Nanobody substitutions against an HNH endonuclease

A tyrosine on a loop of this HNH endonuclease from Aeromicrobium is the site's landmark, with the starting nanobody's framework and CDR3 gathered around its ring. Nothing here is measured in a laboratory: structures and binding effects are all computed.

The target sequence, possibly one domain of the protein: MSTTSRFSEETRAVILARAGYCCELCGRSSRIWSGWSVHHRRPARMGGDRRPETRGAANGVLLCGSGVDGCHGWIESHPAEARGKGLILRRDEIPAEVVVELKRGAVLLDDRGGFELAA

The starting nanobody: EVQLLESGGGLVQPGGSLRLSCAASGRTFGRFPMGWFRQAPGKGREFVATIVLSSGSAYYGDSVKGRFTISRDNSKNTAYLQMNSLRAEDTAVYYCAAAVDLGSSENSYYISFYWGQGTQVTVSS

This is the structural model for those sequences.
Amino acid sequence: MSTTSRFSEETRAVILARAGYCCELCGRSSRIWSGWSVHHRRPARMGGDRRPETRGAANGVLLCGSGVDGCHGWIESHPAEARGKGLILRRDEIPAEVVVELKRGAVLLDDRGGFELAA
Amino acid sequence: EVQLLESGGGLVQPGGSLRLSCAASGRTFGRFPMGWFRQAPGKGREFVATIVLSSGSAYYGDSVKGRFTISRDNSKNTAYLQMNSLRAEDTAVYYCAAAVDLGSSENSYYISFYWGQGTQVTVSS
Repeated sequence: MSTTSRFSEETRAVILARAGYCCELCGRSSRIWSGWSVHHRRPARMGGDRRPETRGAANGVLLCGSGVDGCHGWIESHPAEARGKGLILRRDEIPAEVVVELKRGAVLLDDRGGFELAA
Repeated sequence: EVQLLESGGGLVQPGGSLRLSCAASGRTFGRFPMGWFRQAPGKGREFVATIVLSSGSAYYGDSVKGRFTISRDNSKNTAYLQMNSLRAEDTAVYYCAAAVDLGSSENSYYISFYWGQGTQVTVSS
């Protein structure tokens, strides 16, 4: 992955704190599940994406599993449903402006590790 | 493999203070976020605090903001949790955790979590 698309150590910590080290889609605890992913909602293409929101906390979601299991695997095998939940975004969407459906509810994420419930 | 060792728990009166330590050791090299969690009797695990070891930036759960401070000593690979103004509801087993980055793919970072065994904090008259 290009460094222009990588979440910084700071941003990863913010995403983890927001998630409470639990899967944000199903609520699964990290103490019980061995593999975990921080998923980009708006994908970075091979070669990266220079737009700053690509690296922002609103673009990241902590999920149990890898691309073949857990909630991360589910997203990969159900892209239309995942897009409907705001877990996969189009190239022109801004992550902080798109509602995502998580275990905590439908929310707008911000780039500082916060969130607001969407009405 | 990362091993985490918590220390500093104990019995303290309301209004008192304790300092917890979490020393990381093992064969994994590099920096990773470290954090504290707690589990009170009959409750689920609650996020307390996390710190970015490289920058020292700290993030807190709402129930402990203003009372608890997380810090680090990178020379010892150790995170500390200073707990002030303790209350009965702070009674819990406190767990240290590390989130070790295993690498990335096109759209994901893979993480392994490591947990300590926990240290008991009891706030009681």

Numbering is sequential along each chain, not by an antibody scheme. The tyrosine is the target's Y21. Each round makes substitutions in the parent, the best nanobody so far.

Round 1 changes Y to D at position 109, in CDR3. What this does is boost predicted binding. The tyrosine packs against the target's M1, R6, F7, R12 and H40. Aspartate gives up some packing but keeps the hydrogen bonds to the target's F7 and V38 backbone, adding a salt bridge to R12 and a hydrogen bond to H40. The binder's D101 also pairs with target R6. A carboxylate probably suits this arginine-lined spot better than a ring. D109 is carried forward.

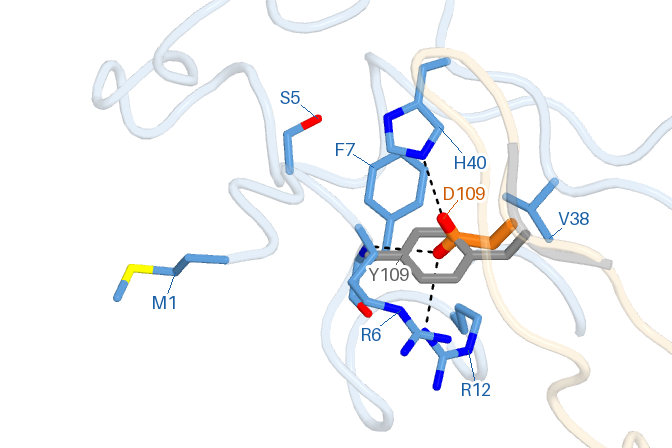
Y to D at position 109, old side chain gray and new orange, with target residues including R6, R12 and H40 in blue. These views use one predicted model apiece and draw its polar contacts as dashes; a bond that most other predictions lack is treated as absent in the text.

Round 2 changes L to G at position 102 and N to D at position 107, both in CDR3. Set against the target, the variant has about the same predicted affinity. Position 102 has no lasting contact either way. D107 keeps a backbone bond with the target's H40, but replaces a hydrogen bond to E76 with a nearby like charge, at no evident net cost. The parent stays.

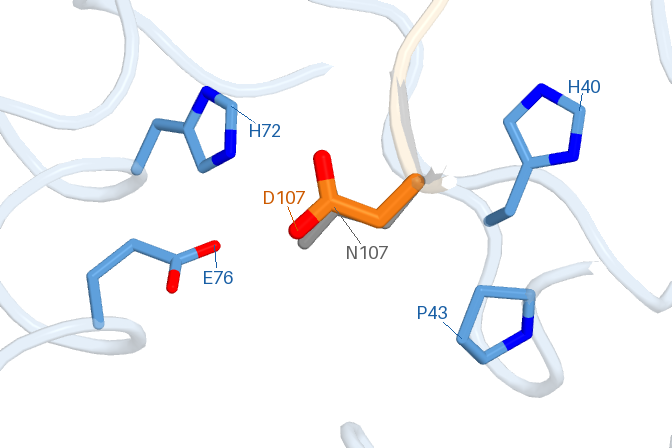
N to D at position 107, with target H40, P43 and E76.

Round 3 changes G to N at position 30, in CDR1. The variant shows essentially unchanged binding in the model. Neither residue holds a contact with the target, and the substitution is set aside.

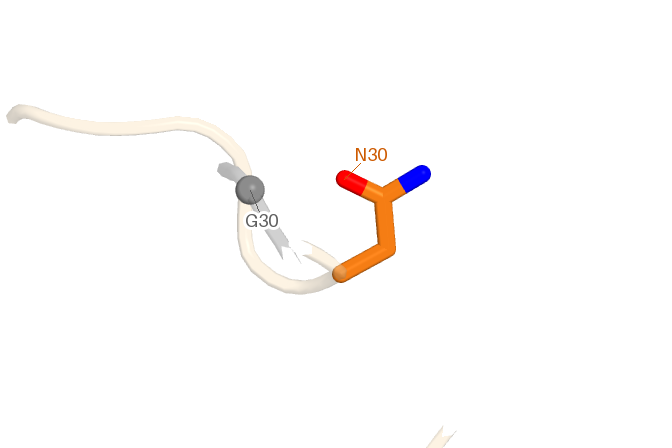
G to N at position 30, with no target residue near enough to draw.

Round 4 changes E to D at position 106, in CDR3. Predicted affinity is similar to the parent's. The glutamate only grazes the target, while the shorter aspartate makes a backbone hydrogen bond with its A44. The binder's Y110 meanwhile leaves target H72, which may offset that. E106 stays.

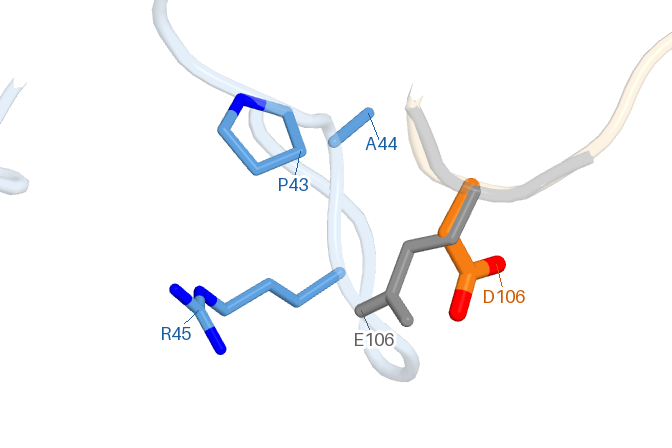
E to D at position 106, with target P43, A44 and R45.

Round 5 brings V to Y at position 52, in CDR2, and D to S at position 109. The pair hurts predicted binding and is dropped. Y52 packs on the target's E10 and A13 instead of E9 and E10, and the binder's S55 loses its bond to E10. S109 keeps only the backbone bond with target V38. The missing salt bridge is a likely cause, though either substitution could contribute.

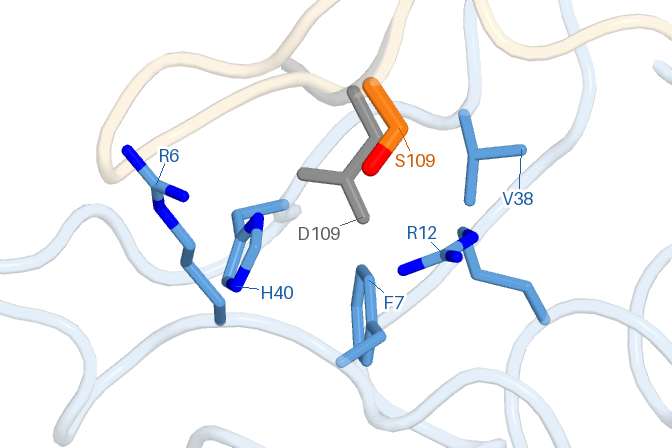
D to S at position 109, with target R6, R12, V38 and H40.

Round 6 changes F to S at position 29, in CDR1, and D to Y at position 109. Together they reduce computed binding, so the parent stands. Position 29 stays clear of the interface. Y109 recovers its broad packing, but the salt bridges from D109 to target R12 and from D101 to target R6 disappear. Given round 1, the tyrosine is the likelier cause.

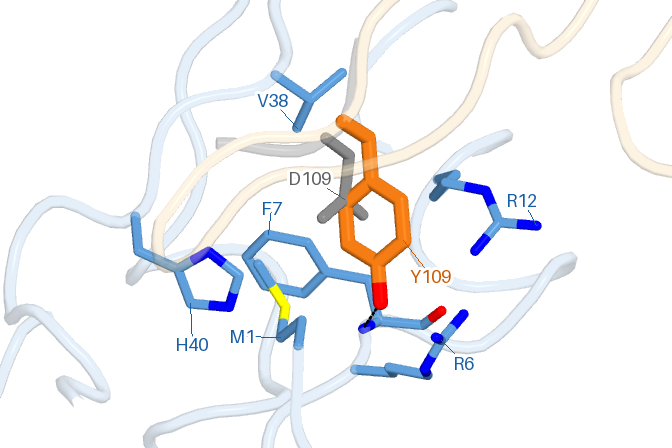
D to Y at position 109, with target R6, F7, R12 and H40.

Round 7 changes Y to Q at position 110, in CDR3. The model finds no real change in affinity. Ring packing on the target's S66 and H72 gives way to a hydrogen bond with S37, apparently an even trade. Y110 stays.

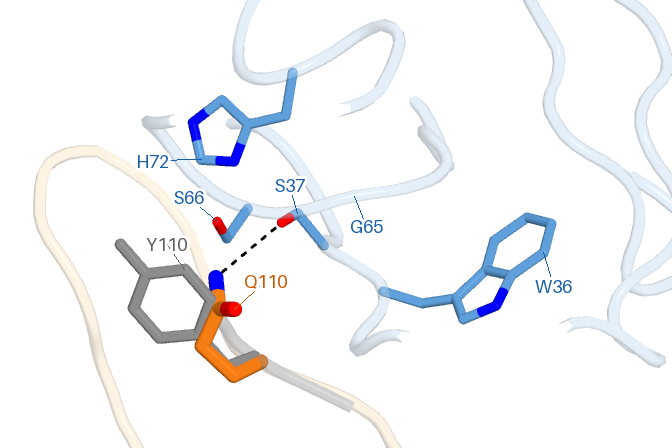
Y to Q at position 110, with target S37, S66 and H72.

Round 8 changes D to Y at position 109 and Y to H at position 110. This variant shows poorer predicted binding and is discarded. Y109 again cannot pair with the target's R12, and H110 only brushes W36 and S37, leaving S66 and H72. The lost charge could suffice, so histidine's share is unknown.

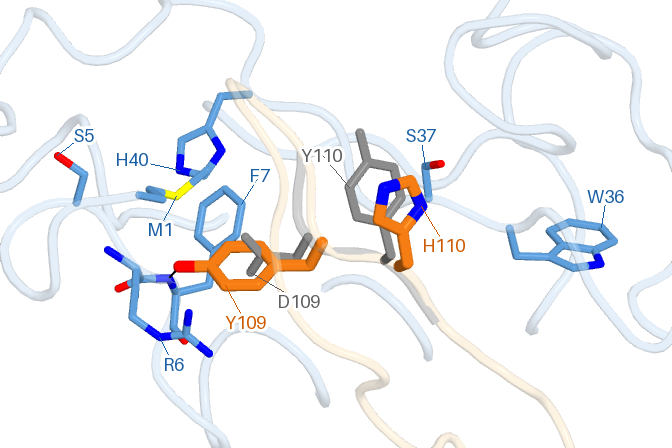
D to Y at position 109 and Y to H at position 110, with target R6, W36, S37 and H40.

Round 9 changes T to I at position 50, in CDR2. Computed affinity is level with the parent's. Threonine hydrogen-bonds to the target's Y21 and packs against it. Isoleucine has no hydroxyl but packs on both Y21 and A13, which may compensate. T50 remains.

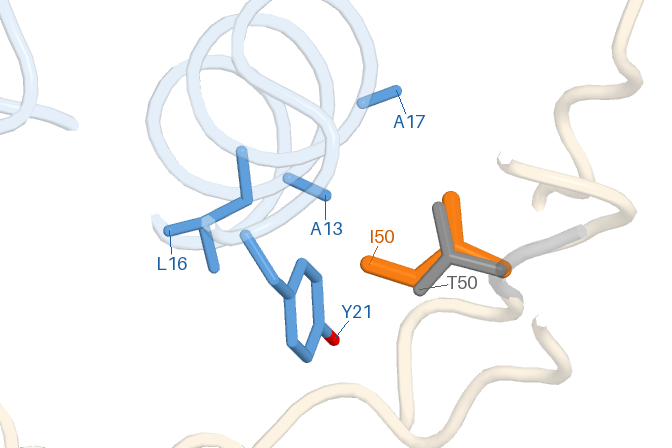
T to I at position 50, with target A13 and Y21.

Round 10 takes N to K at position 107 and D to H at position 109. These hurt modelled binding and are not kept. K107 turns the hydrogen bond with the target's E76 into a salt bridge. H109 still packs on target R12 but loses the salt bridge to it and the bond to H40. The new charge pair apparently cannot replace the old one.

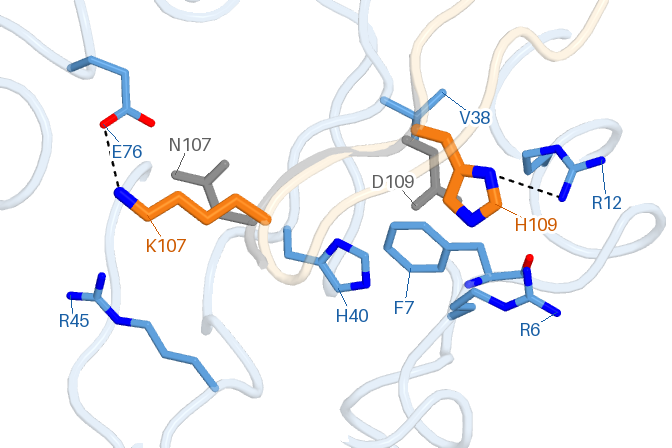
N to K at position 107 and D to H at position 109, with target R12, H40 and E76.

Round 11 changes G to L at position 35, in CDR1, and V to M at position 52. The effect is to reduce predicted binding, and the parent stays. L35 packs on the target's Y21, which glycine hardly reaches, and M52 adds A13 to valine's contacts. However, the binder's P33 leaves target A13 and L16, and its F47 leaves G20. The added bulk may displace neighbours, but neither substitution is tested alone.

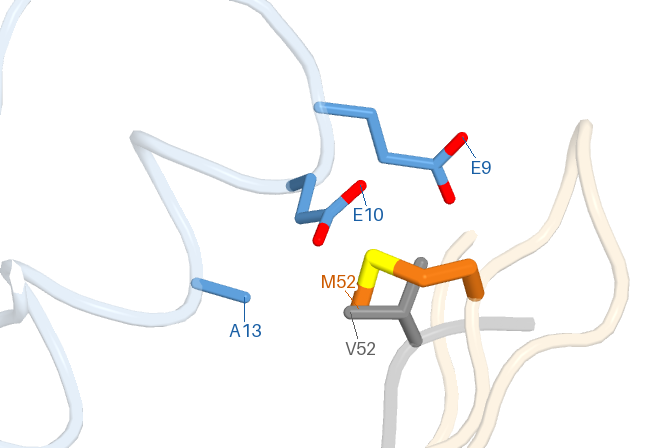
V to M at position 52, with target E9, E10 and A13.

Round 12 changes G to N at position 30 and R to I at position 31, both in CDR1. The variant gains predicted affinity and becomes the parent. The old arginine only skims the target's E9, and neither new residue makes a steady contact. Instead, the binder's F32 settles onto target E9, R12 and L16, while P33 eases off A13 and L16. Since N30 alone is neutral in round 3, I31 probably matters, perhaps by repositioning the loop, although it may need N30 beside it.

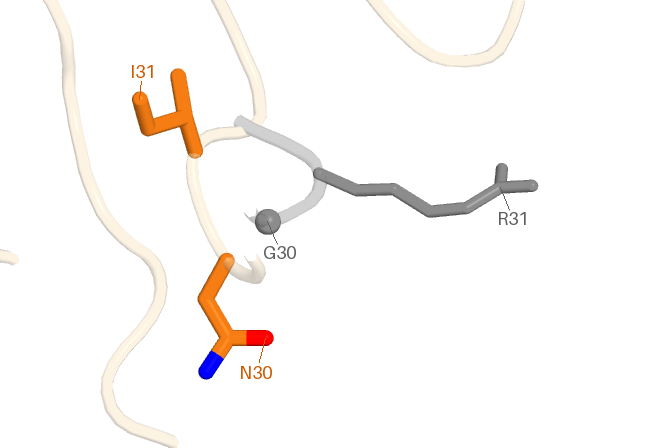
G to N at position 30 and R to I at position 31, the old binder overlaid on the new pose, with no target residue near enough to draw.

Round 13 changes N to D at position 107 and Y to L at position 110. The variant shows much the same computed binding and is set aside. D107 keeps backbone bonding to the target's H40 but loses P43 and E76. L110 loosens the packing on target S37 and S66, and the binder's D109 drops two hydrogen bonds. The contacts do not explain why this costs so little.

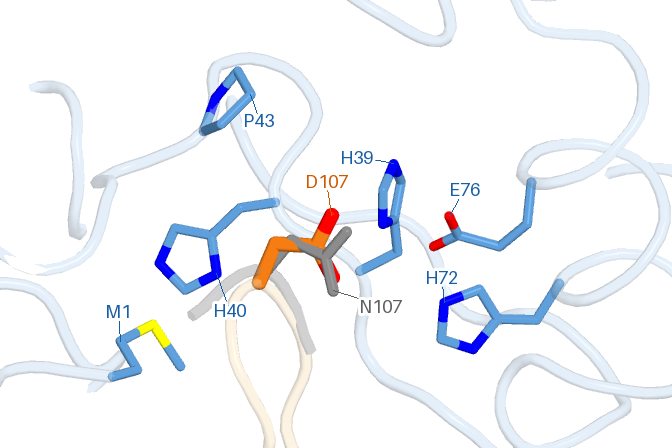
N to D at position 107, with target H40, P43 and E76.

Round 14 changes P to A at position 33, in CDR1, and I to M at position 111, in CDR3. Predicted affinity is higher than the parent's, and both are carried forward. Position 33 is peripheral before and after. M111 keeps isoleucine's packing on the target's L16 and V38 and its backbone bond with W36, and adds packing on R12 and W36. The binder's D109 shifts its salt bridge from target R12 to R6. Flexible methionine may fill this largely hydrophobic patch better, though alanine's contribution cannot be separated.

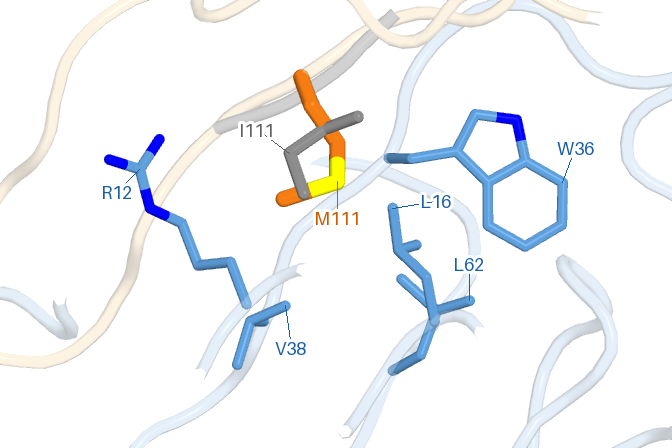
I to M at position 111, with target R12, L16, W36 and V38.

Round 15 brings S to D at position 108, in CDR3, and D to N at position 109. They hurt predicted binding and are dropped. D108 keeps serine's hydrogen bond to the target's H72 and adds one to H39, but sits near the acidic E76. N109, nearly aspartate's shape without its charge, loses the salt bridge to target R6 and the bond to H40. Either could contribute, but moving the charge one position along does not seem to preserve its benefit.

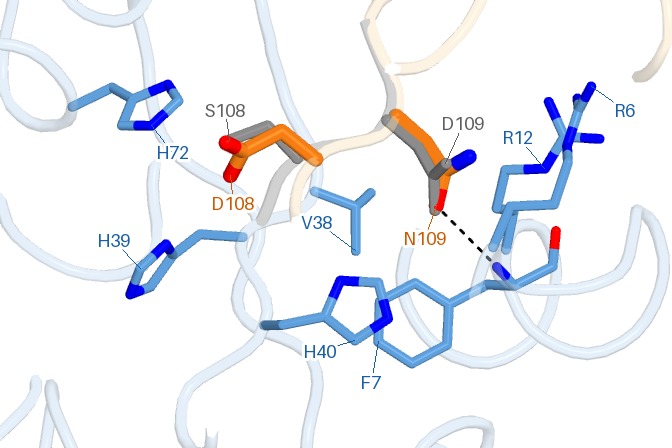
S to D at position 108 and D to N at position 109, with target R6, H39, H40 and H72.

Round 16 changes G to E at position 103, in CDR3. What this does is reduce expected binding, so G103 stays. Glycine's backbone hydrogen-bonds to the target's R6, whereas glutamate scarcely meets it. The binder's S104 loses its packing on R6, and D109 its salt bridge. A side chain here probably disturbs the loop's fit around that arginine, despite the complementary charge.

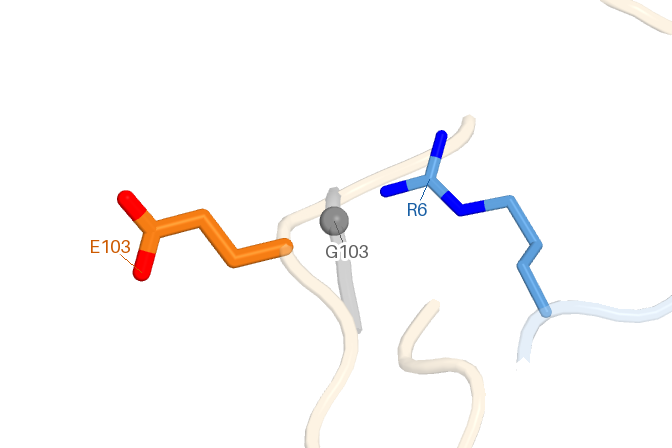
G to E at position 103, with target R6.

Round 17 changes D to Y at position 109. The variant loses predicted affinity and is not kept. The ring packs on the target's R6, F7, R12 and H40, but neither position 109 nor the binder's D101 now forms a salt bridge with R6. This single substitution supports the inference that charge outweighs packing here.

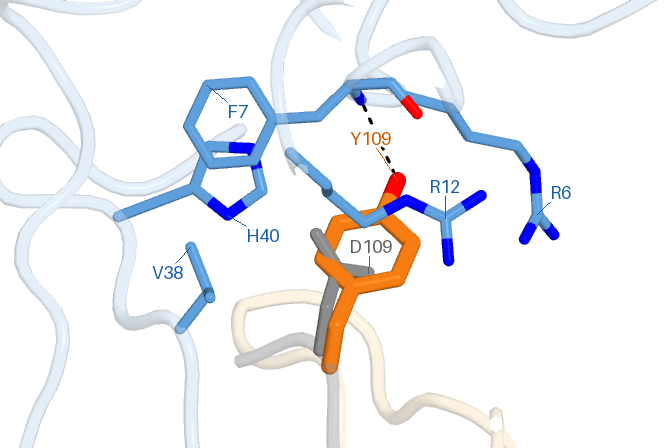
D to Y at position 109, with target R6, F7, R12 and H40.

The best design is the round 14 variant, carrying N30, I31, A33, D109 and M111. It is predicted to bind far better than the starting nanobody, with a confidently modelled interface.

Its sequence: EVQLLESGGGLVQPGGSLRLSCAASGRTFNIFAMGWFRQAPGKGREFVATIVLSSGSAYYGDSVKGRFTISRDNSKNTAYLQMNSLRAEDTAVYYCAAAVDLGSSENSDYMSFYWGQGTQVTVSS

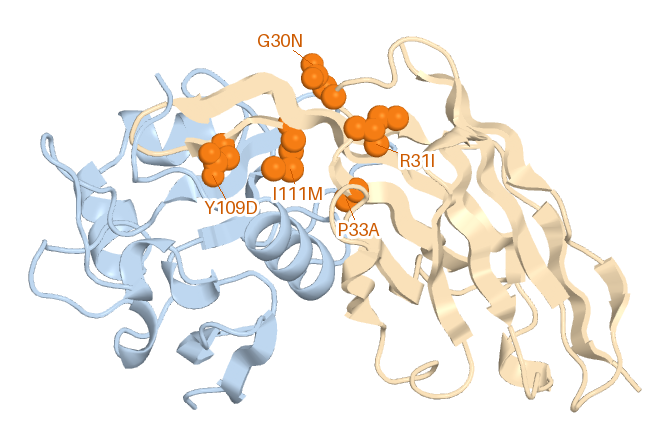
The final complex, target pale blue and binder pale orange, with side chains that differ from the start as orange spheres.

Above all, the predictions favor aspartate at binder position 109, working with D101 against the target's R6 and R12. They favor glycine at 103, and a CDR3 backbone that hydrogen-bonds to target W36, V38 and H40. Hydrophobic binder residues F32, M111 and F113 converge on target L16, with isoleucine at 31 apparently helping indirectly. The binder's F37, A97, F113 and W115 surround target Y21, while S54 and S55 offer hydroxyls to E9 and E10, although these binder positions go untested.

Binder positions 50, 106, 107 and 110 tolerate some substitutions without predicted gain. The predictions argue against removing the charge at 109 or placing glutamate at 103 and, less certainly because those substitutions come in pairs, against extra bulk at 35 and 52.